# Side-chain substitutions in a minibinder against an HK97 gp10 family phage protein

The target is an HK97 gp10 family phage protein from Hyphomicrobiales, possibly a single domain of it. The site lies mainly on helices near the two ends of its chain, bordered by loops.

Target sequence: MPADDELRRYFRDLPFAVKRKVAQAIKDQADGLASEIKEAAPVKTGRLRDSVQVRRGRNTLELVVTAGGEATTGEVRGGSGVAYDYALGTEFGNAHVAAQPFFFPTYREKKDEIDAAIRAAVGEALS

Starting binder, 63 residues: MSKIDQIYELLVELMKLFGDDIDKKVEKKVKKAAKKMANLGPKKIKKEIKKIILDFIPKKDDQ

All structures and outcomes here came from computation, and none was confirmed by experiment. Each variant was made from the running best and compared with it.

## I to L at position 49, D to E at position 62

This variant was predicted to bind worse. In binder helix 3, I49 had only grazed the target, whereas L49 packed against target L14 and L126. In the tail, E62 brushed target Y107, where D62 had no steady partner. These added contacts do not explain the decline.

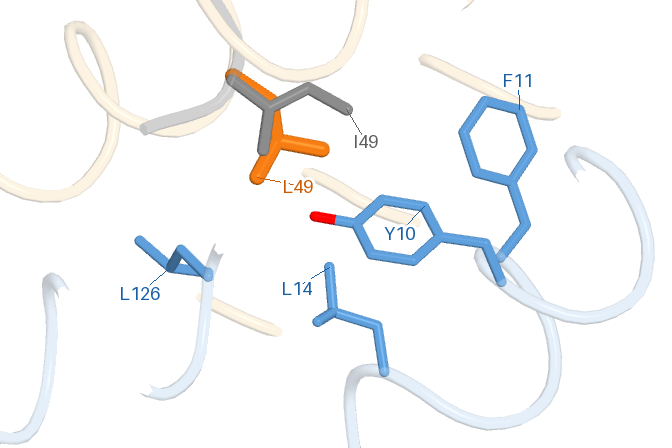
Binder I to L at position 49 near target Y10, F11, L14 and L126, with the old side chain gray, the new one orange and target residues blue. Only one of the repeated predictions is pictured each time, with dashes for its possible hydrogen bonds; the text follows the consensus of the predictions, so the two can differ.

## L to K at position 10, L to F at position 54

The model rated this pair less likely to bind. L10, in binder helix 1, had rested against target F11, L14 and P15, but K10 kept only F11. F54 stayed against target V122 and G123 and packed on R119, losing its backbone hydrogen bond there. That loss, or a charge on a nonpolar patch, could have been responsible.

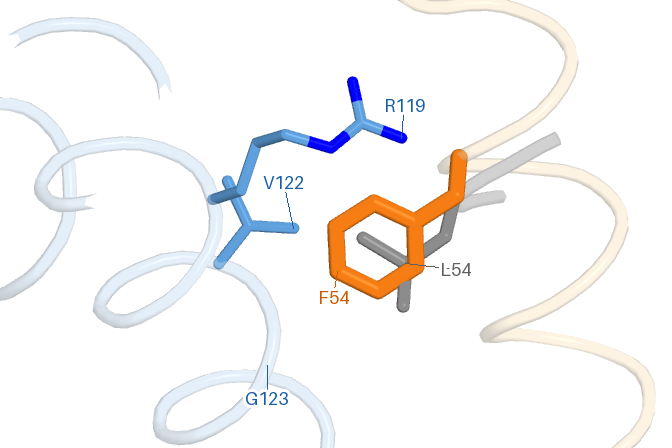
Binder L to F at position 54, with target R119, V122 and G123.

## E to F at position 13, L to Y at position 14

Predicted binding was far worse, and the model could not place the binder reliably. Binder E13 had touched target P15, while binder L14 had nestled against target L14, P15 and V18. Aromatic rings may have crowded this part of helix 1.

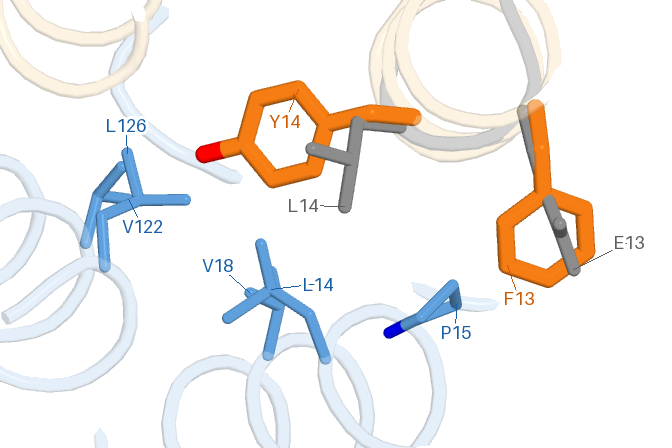
Binder L to Y at position 14 and E to F at position 13, laid onto the earlier pose near target L14, P15 and V18.

## L to A at position 10, L to M at position 14

This variant was much less likely to bind, by the model, and its placement was uncertain. Together, the binder leucines had covered target F11, L14, P15 and V18. Alanine offers less surface and methionine is more flexible, so either could have loosened the fit.

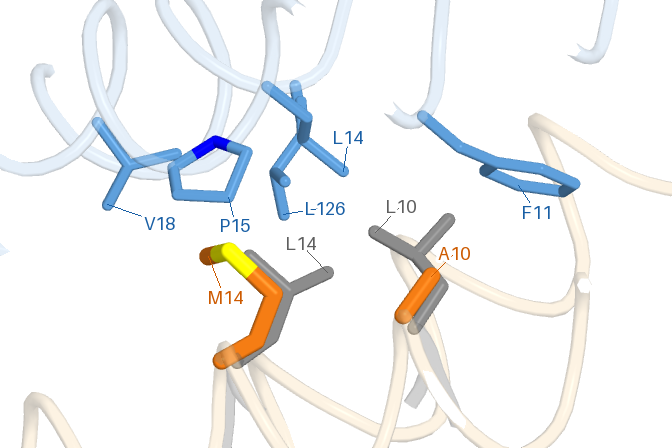
Binder L to M at position 14 and L to A at position 10, with target F11, L14, P15 and V18.

## I to V at position 57, D to I at position 62

The prediction was for worse binding. The shorter binder V57 kept target V122 but lost G79. The tail found a new resting place, with I62 against target Q29, A30, V65 and I114, and Q63 hydrogen-bonded to target V65, backbone to backbone. Despite these gains, the running best stayed unchanged.

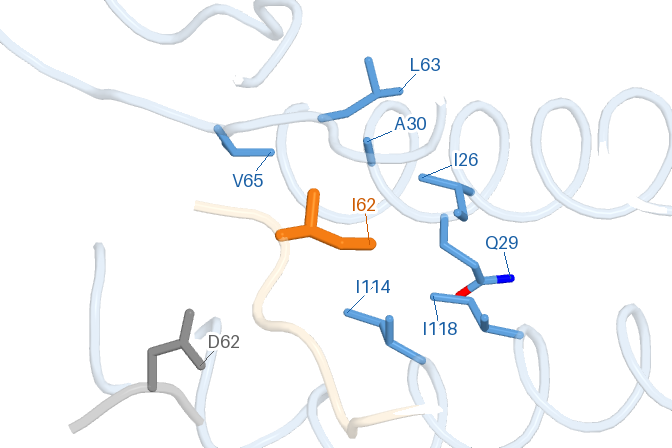
Binder D to I at position 62, with the old binder laid onto the new pose near target Q29, A30, V65 and I114.

## G to D at position 19

This substitution was predicted to bind better and became the running best. In the loop after binder helix 1, aspartate only skimmed target N59, as glycine had. Nearby, however, binder L17 gained packing with target T60 and L61 and a backbone-to-backbone hydrogen bond with L61. Replacing a flexible glycine may have settled the helix end against this target loop.

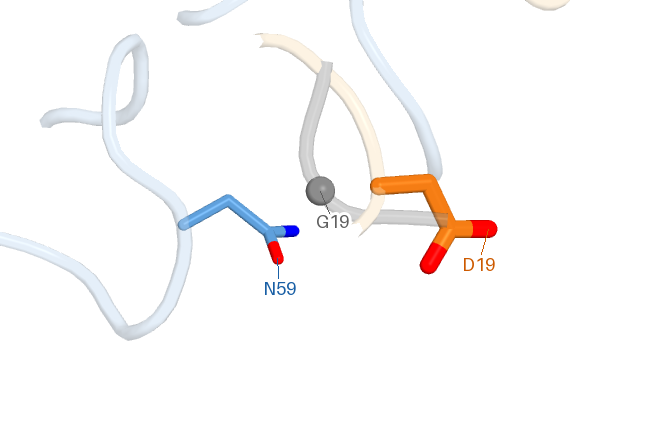
Binder G to D at position 19, beside target N59.

## L to M at position 14, F to L at position 18

By the model, binding became far less likely, with no dependable placement. Binder L14 had met target L14, P15 and V18, and the F18 ring had lain against target V22, L61 and V122. Leucine may have underfilled the ring's space. Methionine at 14 had now appeared in two large declines, though never alone.

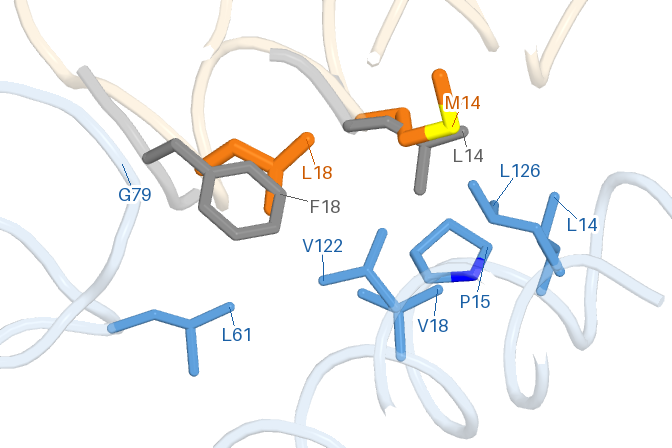
Binder F to L at position 18 and L to M at position 14, laid onto the earlier pose near target L14, V18, L61 and V122.

## L to Q at position 17

This single substitution was predicted to bind far worse, leaving the binding geometry unresolved. Binder L17 had bridged target V18 and K19 on a helix and T60 and L61 on a loop. Glutamine has similar reach, but its polar amide probably suited that largely nonpolar space poorly.

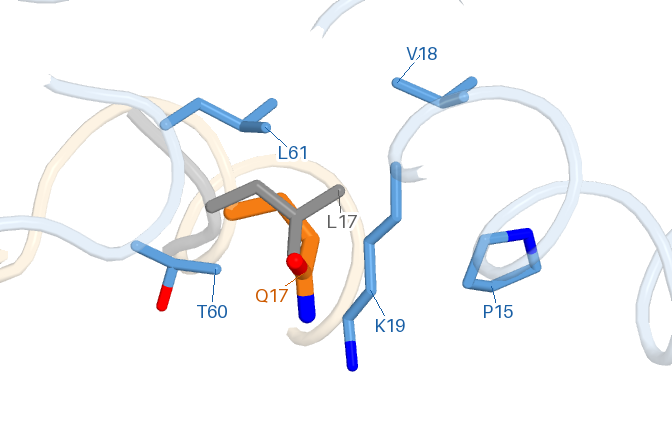
Binder L to Q at position 17, laid onto the earlier pose near target V18, K19, T60 and L61.

## L to V at position 17, K to R at position 50

The model predicted worse binding. Binder V17 retained packing with target K19 and L61 but lost V18, T60 and the backbone bond. Binder F18 and D20 also lost their bonds to target N59. R50 kept lysine's packing with target G123 and L126 and added a hydrogen bond to the G123 backbone. The losses suggest valine was too short, although it was not tested alone.

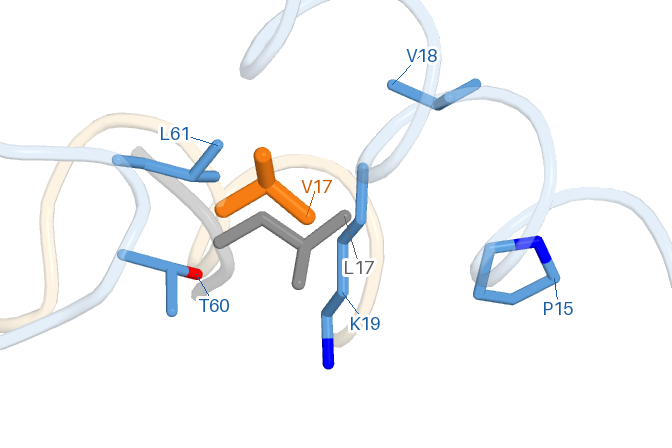
Binder L to V at position 17, with target V18, K19, T60 and L61.

## D to S at position 20, K to F at position 50

This pair came out much less likely to bind, and the model found no trustworthy arrangement. Binder D20 had bonded to target N59 through its backbone, which serine could in principle also do. Binder K50 had lain along target G123 and L126, where a rigid ring might fit less well than a flexible chain.

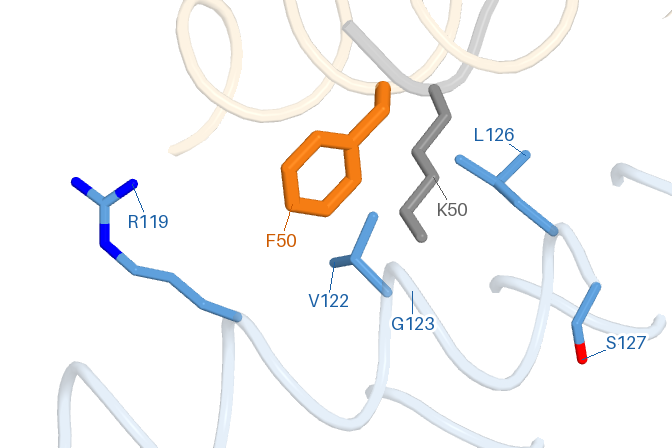
Binder K to F at position 50, with target G123, L126 and S127.

## P to E at position 58

Predicted binding was about the same. In the binder's tail, proline had hardly reached target R119, while glutamate formed a salt bridge with it. Water competes for exposed charges, which may explain why the pairing brought no clear gain. Proline was retained.

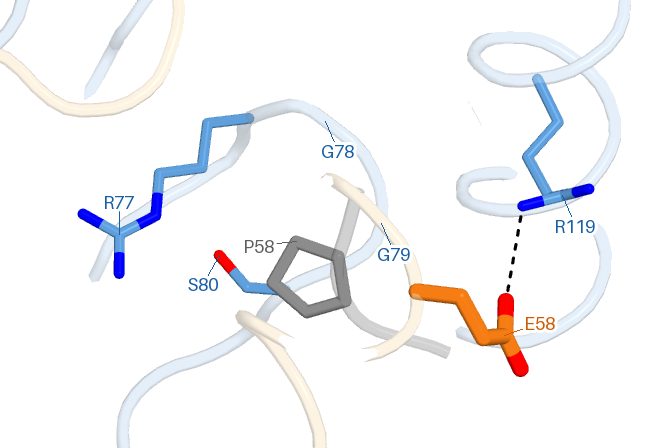
Binder P to E at position 58, near target R119 and the R77 to S80 stretch.

## K to G at position 60, D to E at position 61

The model found this variant more likely to bind, and it became the running best. Binder K60 had made only glancing contacts and D61 no steady ones. Now the backbones of G60 and E61 hydrogen-bonded to target D115 and Y107, respectively. Binder D62 also formed a salt bridge with target K111, and Q63 packed against target F104 and Y107. Glycine's freedom may have let the tail lie down, but neither substitution was isolated.

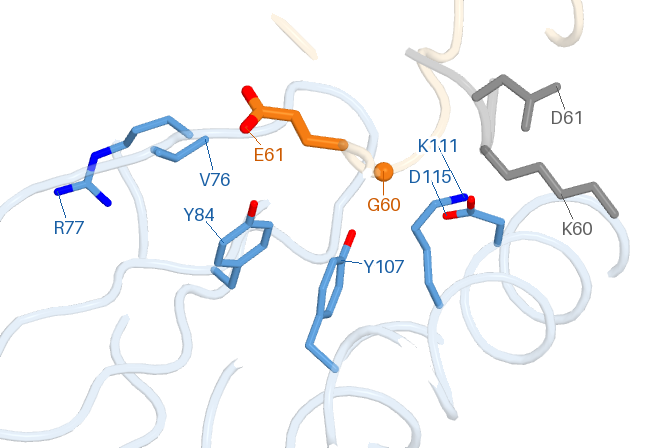
Binder K to G at position 60 and D to E at position 61, with the old binder laid onto the new pose near target Y107, K111 and D115.

## K to D at position 50

Aspartate here was predicted to bind far worse, and the binder's position became uncertain. Lysine's long aliphatic stem had packed against target G123 and L126. Aspartate both shortens that stem and reverses the charge, and either change could have mattered.

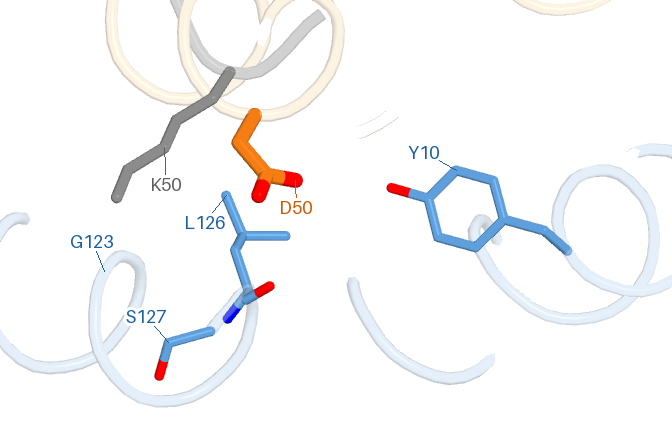
Binder K to D at position 50, with target Y10, G123, L126 and S127.

## I to Y at position 57

This substitution made binding far less likely, by the model. Binder I57 had sat against target V122, whereas tyrosine met I118 instead. Further along, the tail lost its hydrogen bond to target Y107, its salt bridge with K111 and its packing with F104. The larger ring probably displaced the tail.

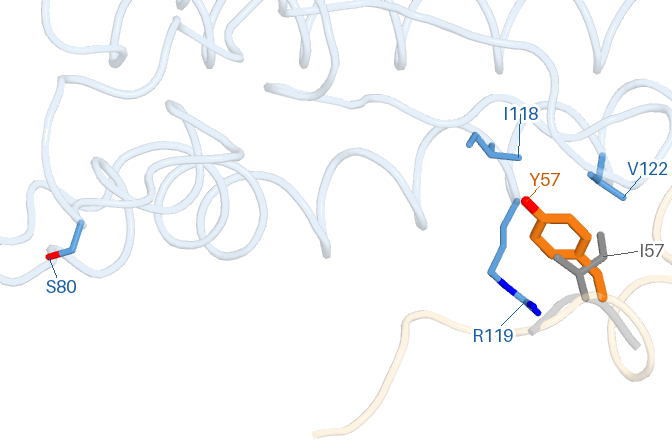
Binder I to Y at position 57, with target I118, R119 and V122.

## Q to F at position 63

The model saw essentially no change in binding, so glutamine stayed. At the binder's C-terminus, both residues packed against target F104 and Y107 and made a backbone hydrogen bond to R108. A ring beside these aromatics apparently added little.

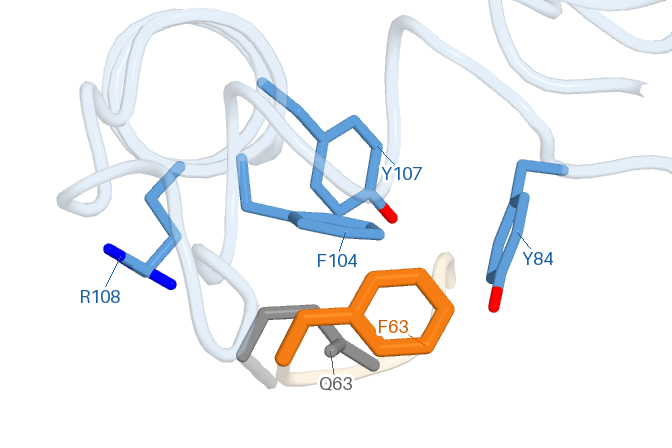
Binder Q to F at position 63, with target F104, Y107 and R108.

## L to V at position 10, D to N at position 20

This variant was predicted to bind better and was carried forward. Binder V10 preserved leucine's contacts with target F11, L14 and P15. N20 kept the backbone bond to target N59, added packing there and hydrogen-bonded to the target R58 backbone, while binder L17 lost target T60. Asparagine can donate a side-chain hydrogen bond that aspartate cannot, a plausible but unisolated source of the gain.

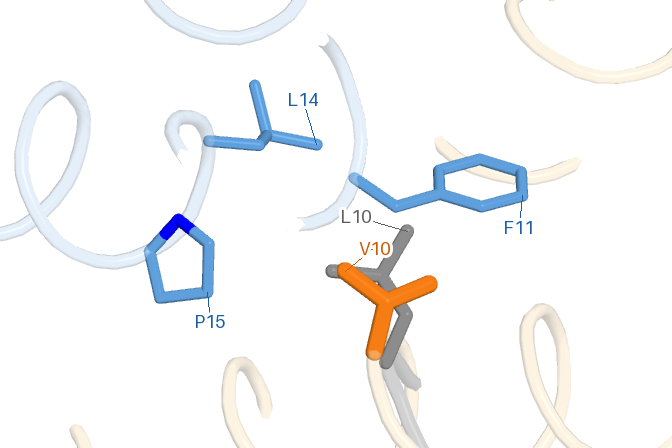
Binder L to V at position 10, with target F11, L14 and P15.

## The overall best and what the target wants

The best design carried V10, D19, N20, G60 and E61. It was predicted to bind far better than the start, with a confidently modelled interface.

Final sequence: MSKIDQIYEVLVELMKLFDNDIDKKVEKKVKKAAKKMANLGPKKIKKEIKKIILDFIPKGEDQ

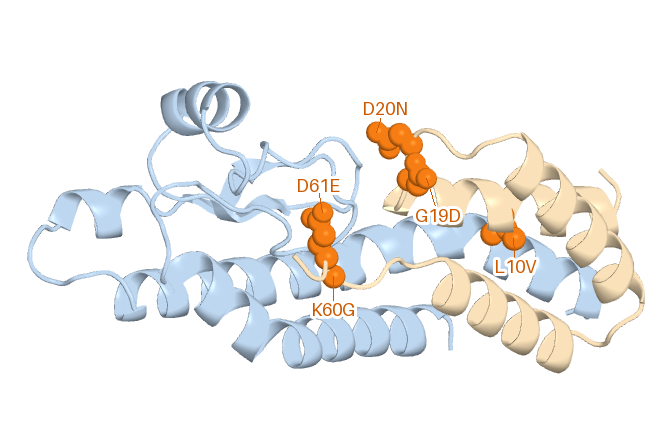
The final complex, with the target pale blue, the binder pale orange and side chains that differ from the start as orange spheres.

The predictions favor a nonpolar face on binder helix 1, with V10, L14, L17 and F18 covering target F11, L14, P15, V18, V22 and L61. Just beyond it, they favor D19 and, with less certainty, N20 beside target R58 and N59.

On helix 3, they favor the long side chain of K50, which joined I53 and L54 in covering target V122, G123 and L126. In the tail, they favor a compact I57, followed by G60, E61 and D62 lying along target D115, Y107 and K111.

The clearest things to avoid, by the model, are glutamine at binder position 17, aspartate at 50 and tyrosine at 57. Lysine or alanine at 10, methionine or tyrosine at 14 and leucine at 18 are also suspect, though tested only in pairs. An extra salt bridge at 58 or a ring at 63 offered no clear predicted benefit.